The target is large ribosomal subunit protein uL23: MAQHLRTPQDVVEKFWFTERTNMLQEDEGRYAFKVDLRANKAQIKNAIESIFKVKVDNVRVMNVPGKIRRVRVRAGSTPHWKKAIVKLKPGYTIEF

The starting antibody Fv, numbered sequentially along VH and along VL, is: VH: EVQLVESGGGLVKPGGSLRLSCAASGFTFSEYRMHWVRQTPEKRLEWVATISVKGKKKYFPDSVKGRFTISRDNAKNSLYLQMNSLRAEDTAVYYCARLDYDEEDNNLIGLAVWGQGTTVTVSS VL: DIVMTQTPLSLSVTPGQPASISCKSSQRPILPWISRLLNWYLQKPGQSPQLLIYYVSNRASGVPDRFSGSGSGTDFTLKISRVEAEDVGVYYCMQLRLSSATFGGGTKVEIK

In silico complex, binder last:
């Protein structure tokens, strides 16, 4: 069901902030986000453009595997999640 | 030990200029966004500037935009605030602060490391 | 422009009693997680501000568990379950953004 992806806010879960993503922002105009697992590249592009009033050049997506829990039993892993790297067209920045 | 030490405060007349410095130690300065935050005599805290890790992006509130500029020298582990056209309402204690983030969860933490502050008084 | 409004402006508390401070934002960001970039600071007399709580409810390193934060949307609360003498000072909420920050007006906490 795509009901939970009705709005751009349903697609973009949070900003992904690291020292490496800081460098990507400054050097390449690339921004990292945690996004809904069901979102495709087109949905991510449209959501980012709508929320931040920018133009997106391209979107890369990665499935990030969950971490193995270190509970001494046959524990599962933390949930995997989807990371999106969004490159903006020249002249645009994301600010919030 | 992580430290931020501000300097350069003083008494200046309206319309004057002043340059504040912040010396960083105990961490890799070039990896962190840096901020200036001021505290007025009424104890109100106000953000006044942000600079990105390489210094390419700089942000200011409307109250100081065009009058203040921020810069950094990553080779010297130093942050600067150039204040021009000073007004009485710029009287405050000026702090530099480091924007921290949680590397495990990749989230922003906030302004977790502050200096001791340097006092700027703008008066006739 | 976002405004963060704290209430009360001051609070006089008997030692050992609870205290509660409210922080309200004038704007609800489109992204719910942005509103949760909400921090609490304590400035003790003669000191720089120190981080107590970040992301609404996470205690910063070394902060006692008598401090707790909660809230959502535009309404946030800091609670001190049992106020101690060392908790005296001015408390600030702060809405964090990627490139800026907005502080509340402060709440002075005293022991009576």
């Amino acid at each position: 069901m795509a009901q939970h992806l009705r709005t751009p806010q349903d697609v973009v879960e949070k900003f992904w902030f690291t020292e490496r993503t800081n460098m990507l922002q400054e050097d390449e105009g690339r921004y990292a986000f945690k996004v809904d697992l069901r979102a495709n590249k087109a949905q991510i592009k449209n959501a980012i453009e709508s929320i931040f009033k920018v133009k997106v050049d391209n979107v890369r997506v990665m499935n990030v595997p969950g971490k193995i829990r270190r509970v001494r039993v046959r524990a599962g892993s933390t949930p995997h999640w989807k990371k999106a790297i969004v490159k903006l067209k020249p002249g645009y920045t994301i600010e919030f | 030990e992580v430290q931020l030490v501000e300097s350069g405060g003083g008494l200046v007349k309206p319309g004057g200029s002043l340059r504040l410095s912040c010396a960083a130690s105990g961490f890799t300065f070039s990896e962190y966004r840096m901020h200036w935050v001021r505290q007025t005599p009424e104890k109100r805290l106000e953000w006044v500037a942000t600079i990105s890790v390489k210094g390419k992006k700089k942000y200011f509130p409307d109250s100081v935009k065009g009058r203040f500029t921020i810069s950094r020298d990553n080779a010297k582990n130093s942050l600067y605030l150039q204040m021009n056209s000073l007004r009485a309402e710029d009287t405050a204690v000026y702090y530099c602060a480091r924007l921290d983030y949680d590397e495990e969860d990749n989230n922003l933490i906030g302004l977790a490391v502050w200096g001791q502050g340097t006092t700027v008084t703008v008066s006739s | 422009d976002i405004v963060m409004t704290q209430t009360p402006l001051s609070l006089s508390v008997t030692p050992g009693q609870p205290a509660s401070i409210s922080c309200k934002s004038s704007q609800r960001p489109i992204l719910p997680w942005i509103s949760r970039l909400l921090n609490w600071y304590l400035q003790k007399p003669g000191q720089s501000p120190q981080l107590l709580i970040y992301y609404v409810s996470n205690r910063a390193s070394g902060v006692p568990d008598r401090f707790s934060g909660s809230g959502s949307g535009t309404d946030f609360t800091l609670k001190i379950s049992r106020v101690e003498a060392e908790d005296v000072g001015v408390y600030y909420c702060m809405q964090l953004r990627l490139s800026s920050a907005t502080f509340g007006g402060g709440t002075k906490v005293e022991i009576k």

All structures and effects reported here are computed predictions, not measurements.

Binding under VH E31D + VL I30D is predicted to be about the same. VH Asp31 still rests on target Glu19 without the close approach of like charges, while VL Asp30 loses most of the isoleucine's contact with target Gln9. These small changes may offset each other. The starting design remains the template, the design on which the next mutant is built.

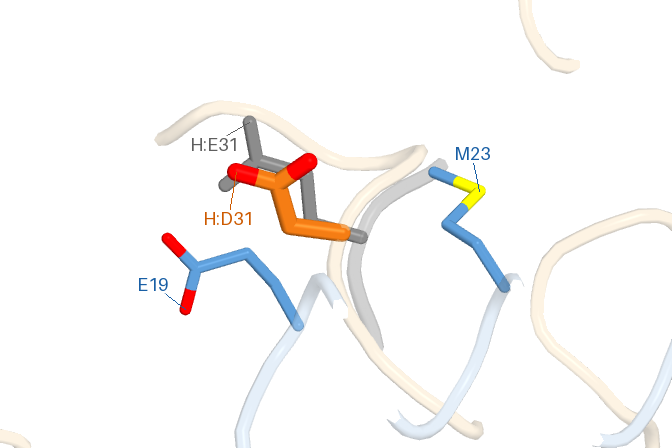
VH E31D beside target Glu19 and Met23, with the old side chain gray, the new one orange and target residues blue. Dashes in these pictures mark polar contacts in a single prediction; the text counts only contacts that most of the models share.

The expectation is that VH N107I + L108S strengthens binding. In CDR-H3, VH Ile107 replaces a hydrogen bond to target Lys14 with packing, and VH Ser108 keeps the contact with target Phe17. Nearby, VH Tyr101 and Asn106 gain hydrogen bonds to target Asn22 and Trp16, respectively, suggesting that the loop seats better. This mutant becomes the template.

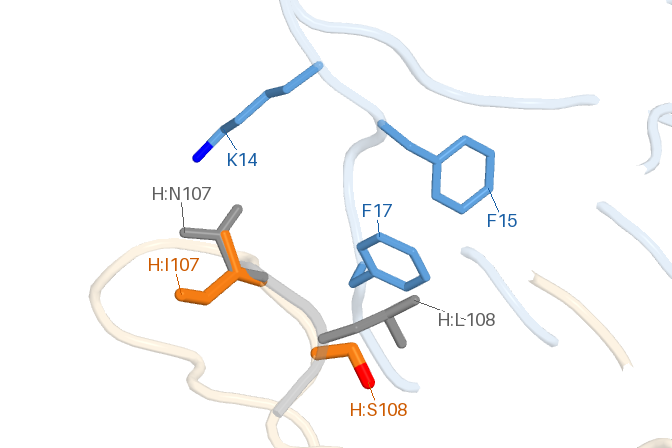
VH N107I + L108S with target Lys14, Phe15 and Phe17.

Against the template, VH E103F + VL W33F + VL L98F is predicted to give a poorer binder. VH Phe103 gains packing on target residues 17 to 19. However, VL Phe33, lacking the indole NH, loses the hydrogen bonds to the target backbone at Val12 and Glu13, and VL Phe98 loses the backbone bond to target Phe96. The added nonpolar contact apparently does not compensate.

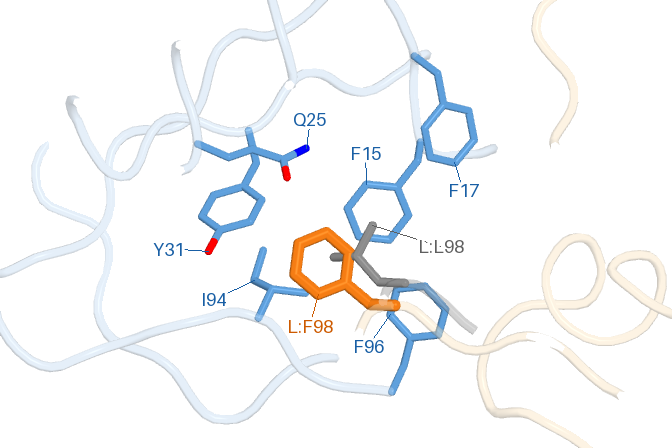
VL L98F among target Phe15, Tyr31, Ile94 and Phe96.

In this binder, VH N106D + VL L98R sharply reduces predicted binding. VH Asp106 forms a salt bridge with target Lys67 but gives up hydrogen bonds to target Trp16 and the Phe17 backbone. VL Arg98 reaches target Gln25 but loses the leucine's packing on target Phe17, Ile94 and Phe96, a nonpolar patch that probably suits a charge poorly.

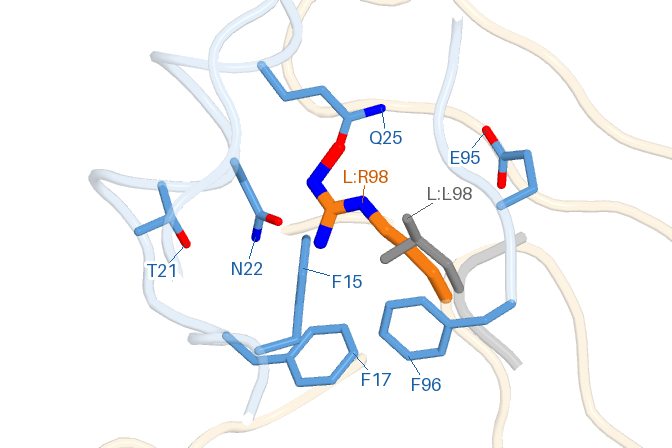
VL L98R among target Phe15, Phe17, Gln25 and Phe96.

Modelled binding under VH Y101N + S108T is severely impaired. VH Thr108 still contacts target Phe17, but VH Asn101 no longer reaches target Glu19 and Asn22 as the aromatic side chain does. VH Asn106 also loses its backbone bond to target Phe17, so the disturbance seems to spread along the loop.

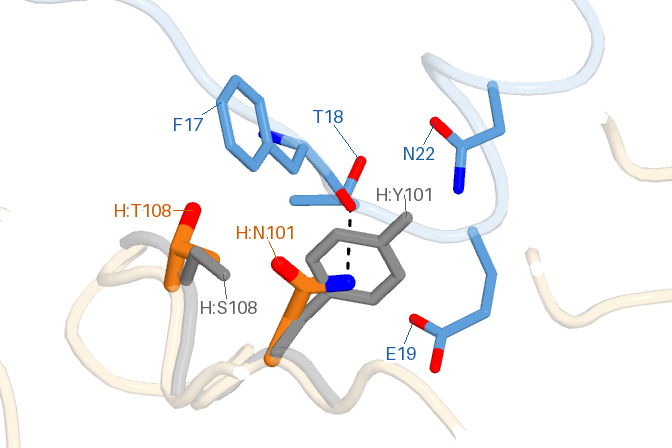
VH Y101N + S108T with target Phe17, Thr18, Glu19 and Asn22.

The prediction is that VH N106V + VL I34N + VL L37E greatly weakens binding. VH Val106 gains a backbone bond to target Lys14 but loses the one to Phe17. VL Asn34 only grazes target Phe96, and VL Glu37 abandons the leucine's contacts with target Phe17 and Phe96. Polar side chains are likely poor partners for these rings.

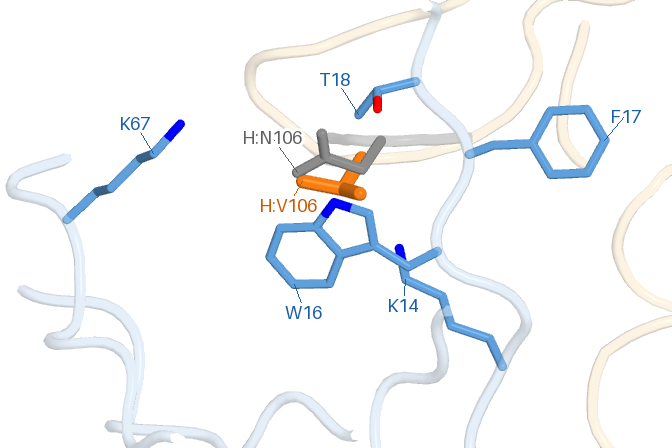
VH N106V with target Lys14, Trp16, Phe17 and Thr18.

Relative to the template, VH L99N + N106G is predicted to yield a better binder. Neither residue at VH 99 contacts the target steadily. VH Gly106 gives up the side-chain contacts with target Trp16 and Thr18, keeps the backbone bond to target Phe17 and adds one to Lys14, perhaps because glycine lets the main chain approach closely. VL Ser99 also gains a backbone bond to target Phe96. Both substitutions are carried forward.

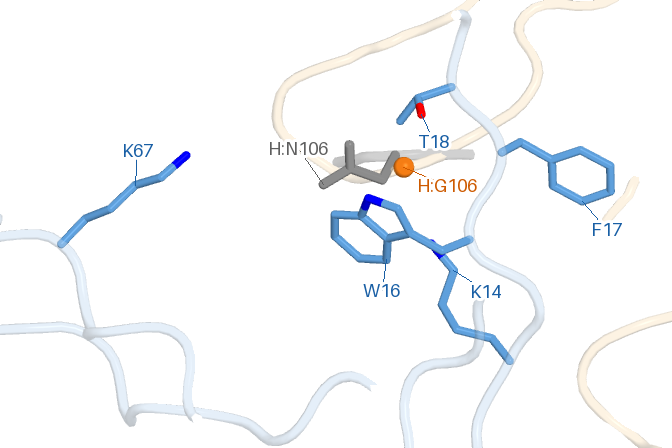
VH N106G with target Lys14, Trp16, Phe17 and Thr18.

In this background, VH E104M + VL L98I + VL S99G greatly reduces computed binding. VH Met104 still lies against target Lys67 but cannot form the glutamate's salt bridge. VL Ile98 stays among the target's phenylalanines, yet both it and VL Gly99 lose their hydrogen bonds to the backbone of target Phe96. Either loss of polar anchoring could contribute.

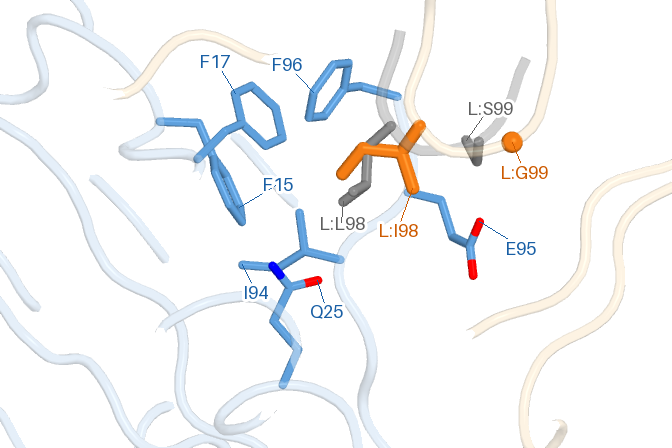
VL L98I + S99G with target Phe15, Phe17, Glu95 and Phe96.

Binding under VH D105I + VL W33Y is predicted to be strongly impaired. VH Ile105 retains the backbone bond to target Lys14. VL Tyr33 bonds to the target backbone at Phe15 instead of Val12 and Glu13, and no longer packs against target Glu13 or Phe96. The loss of the broad indole is the likelier cause, although it is not tested alone.

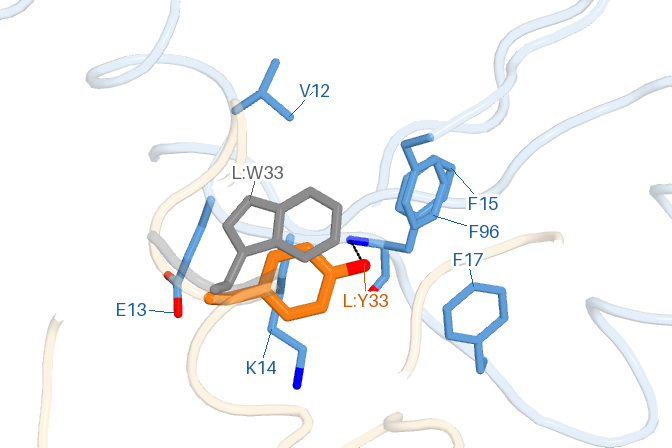
VL W33Y with target Val12, Glu13, Lys14, Phe15 and Phe96.

The expectation is that VH K58T + VL P29S leaves binding essentially unchanged. Neither position has a stable target contact before or after substitution, and the template is kept.

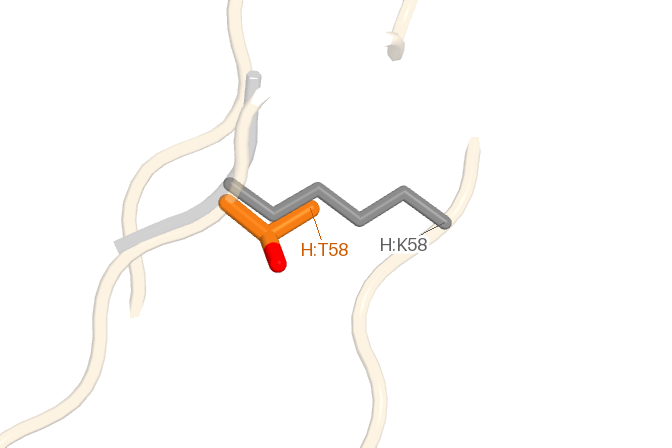
VH K58T, with no target residue near enough to draw.

Against the template, VH Y101Q + VL I30T is predicted to make a weaker binder. VH Gln101 keeps contact with target Phe17 and Thr18 but loses the packing and hydrogen bond at Asn22, while VL Thr30 only brushes target Gln9. As with asparagine, an amide at VH 101 seems to cover less of the target than the ring does.

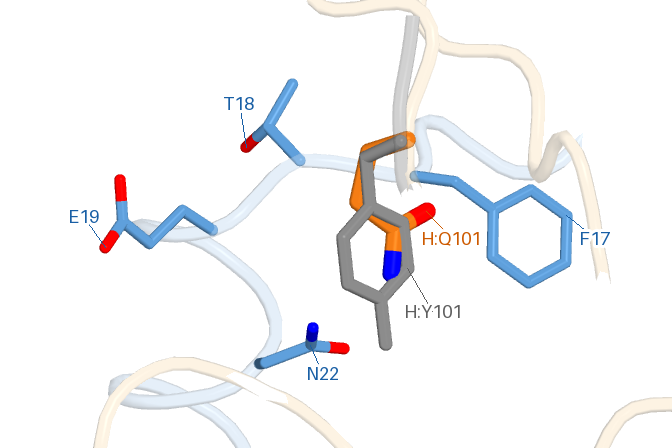
VH Y101Q with target Phe17, Thr18, Glu19 and Asn22.

In this binder, VH I107N + S108L reduces predicted binding. Restoring the starting pair recovers the hydrogen bond from VH Asn107 to target Lys14, but VH Gly106 loses its backbone bond to the same residue. VH Leu108 contacts target Phe17, as serine does. The isoleucine and serine pair is thus favored in two backgrounds, possibly through loop shape.

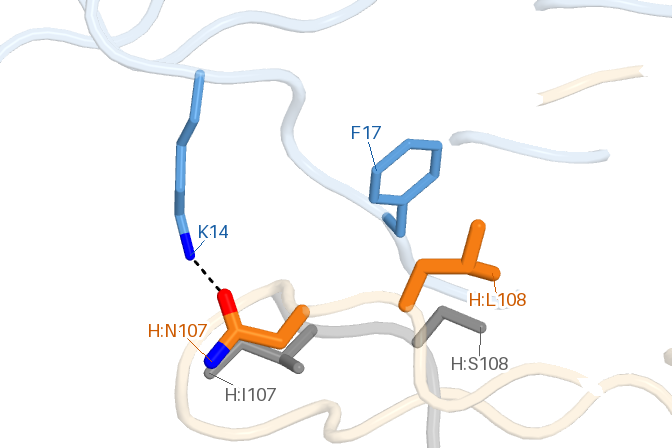
VH I107N + S108L with target Lys14 and Phe17.

Computed binding under VH G106D + VL R36K + VL L98R is heavily impaired. VH Asp106 exchanges both backbone bonds for packing and a salt bridge with target Lys67. VL Arg98 finds new hydrogen bonds to target Gln25 and Ile94 but loses the backbone bond to Phe96, and VL 36 stays out of steady contact. New side-chain interactions again appear not to replace main-chain pairing.

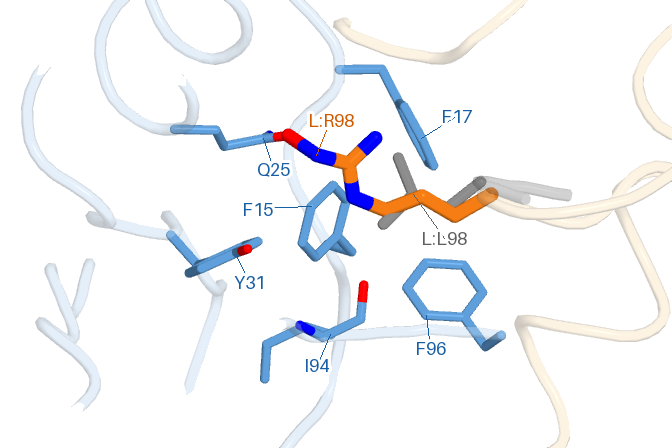
VL L98R among target Phe15, Gln25, Tyr31, Ile94 and Phe96.

The prediction is that VH G106N + VH S108M + VL L98I weakens binding considerably. VH Asn106 regains target Trp16 and Thr18 at the cost of the backbone bond to Lys14, and VH Met108 remains on target Phe17. VL Ile98 trades target Ile94 for Phe17, while VL Ser99 leaves target Glu95. These modest shifts do not fully explain so large a drop.

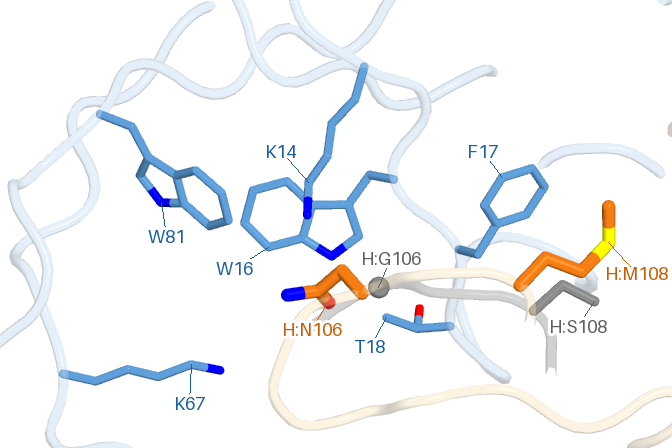
VH G106N + S108M with target Lys14, Trp16, Phe17 and Thr18.

Compared with the template, VH K57R + VH G106L + VL L98I is predicted to give a much poorer binder. VH Arg57 adds contacts with target Gln25, and VL Ile98 again loses target Ile94. VH Leu106 packs against target Trp16, Thr18 and Trp81 but makes neither of glycine's backbone bonds, suggesting that its bulk holds the main chain away.

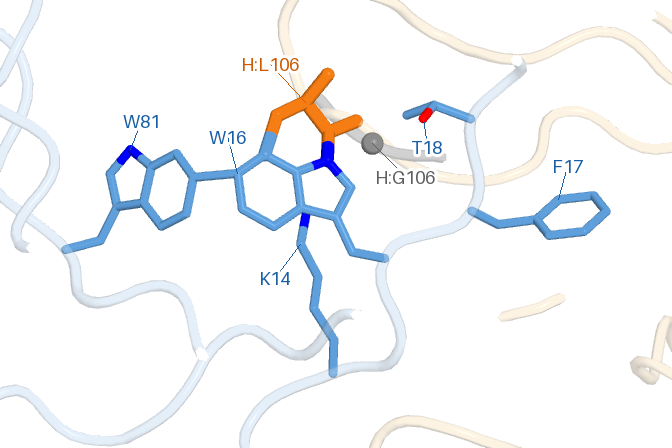
VH G106L with target Lys14, Trp16, Phe17, Thr18 and Trp81.

In this background, VH S30H + E31S + E103M lowers modelled binding. VH His30, like serine, only skims target Met23. The other two substitutions remove negative charges near target Glu19, which might be expected to help. However, VH Met103 loses the hydrogen bond to that residue's backbone, and VH Gly106 loses its bond to target Lys14, which may outweigh the relief.

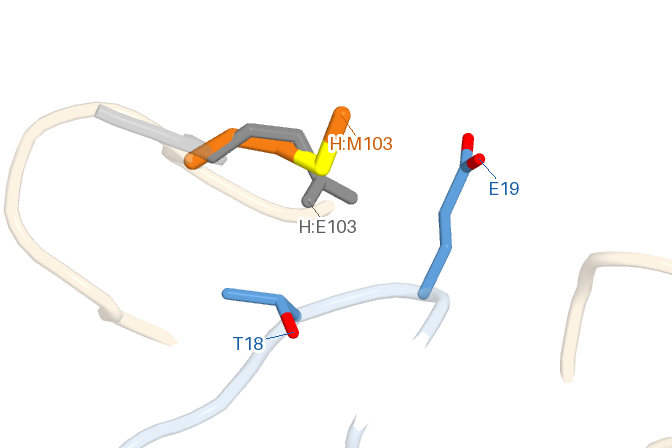
VH E103M with target Thr18 and Glu19.

Binding under VH G55L + VL S99D is predicted to be severely impaired. The mutant cannot be placed reliably on the target, so its contacts are unknown. In the template, VH Gly55 bonds through its backbone to target Glu26 and VL Ser99 bonds to the backbone of target Phe96. Added bulk or charge could disrupt either site.

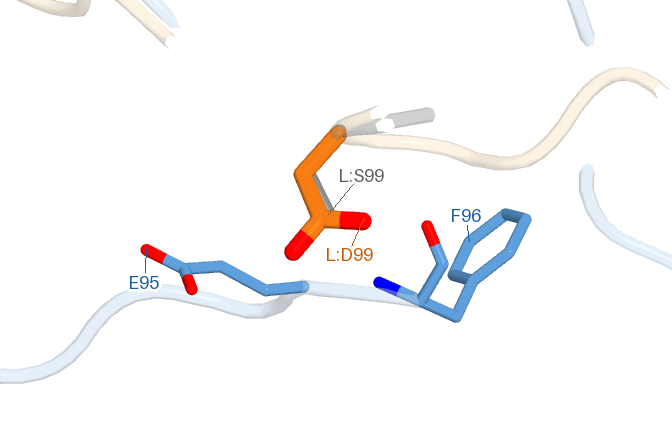
VL S99D laid onto the template's pose, with target Glu95 and Phe96.

The expectation is that VH V53L + VH K57V + VL I30Q strengthens binding. VH Leu53 keeps the valine's contacts with target Asn22, Met23 and Glu26, and VL Gln30 stays against target Gln9. VH Val57 trades a hydrogen bond to target Tyr31 for packing on Glu26, which VH Ser52 now also packs against. CDR-H2 may fit the target helix more snugly, though no single substitution can be credited. All three are kept.

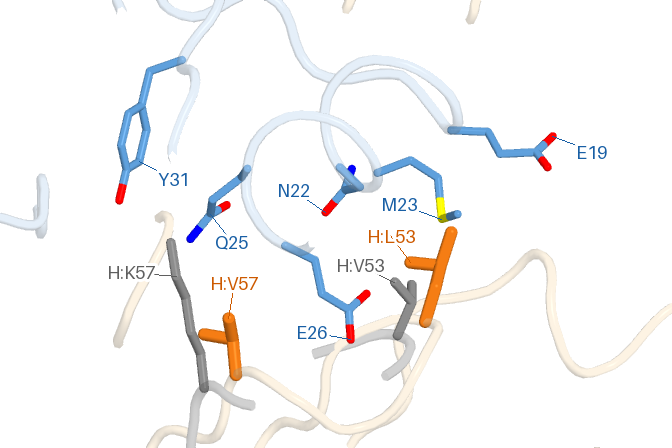
VH V53L + K57V with target Asn22, Met23, Glu26 and Tyr31.

The best design carries VH V53L + K57V + L99N + N106G + N107I + L108S and VL I30Q. Its interface is modelled with confidence, and it is predicted to bind far better than the starting Fv.

Its sequence is: VH: EVQLVESGGGLVKPGGSLRLSCAASGFTFSEYRMHWVRQTPEKRLEWVATISLKGKVKYFPDSVKGRFTISRDNAKNSLYLQMNSLRAEDTAVYYCARNDYDEEDGISIGLAVWGQGTTVTVSS VL: DIVMTQTPLSLSVTPGQPASISCKSSQRPQLPWISRLLNWYLQKPGQSPQLLIYYVSNRASGVPDRFSGSGSGTDFTLKISRVEAEDVGVYYCMQLRLSSATFGGGTKVEIK

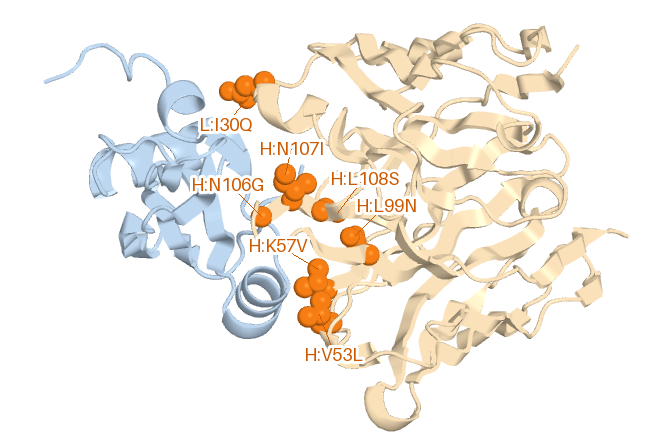
The final complex, with the target pale blue, the binder pale orange and side chains that differ from the start as orange spheres.

Because every mutant combines substitutions, the preferences at single positions are inferred. Along target residues 14 to 19, the predictions favor a CDR-H3 that pairs through its backbone, with glycine at VH 106, isoleucine and a small serine at VH 107 and 108, and a tyrosine ring at VH 101. The glutamates at VH 103 and 104 add a hydrogen bond to the target Glu19 backbone and a salt bridge to target Lys67 or Arg69.

Around target Phe15 and Phe96, they favor the indole of VL Trp33, nonpolar VL Ile34, and VL Leu98 and Ser99 bonded to the target backbone. On the target helix bearing Glu26 and Asp27, they favor aliphatic residues at VH 53 and 57, a retained VH Gly55, and salt bridges from VH Lys54 and Lys56.

The predictions disfavor side chains at VH 106, amides at VH 101, smaller rings at VL 33, replacement of VL Leu98, and polar or charged groups in place of the aliphatic residues facing target Phe96. Extra packing or a new salt bridge is generally not predicted to repay the loss of a backbone hydrogen bond.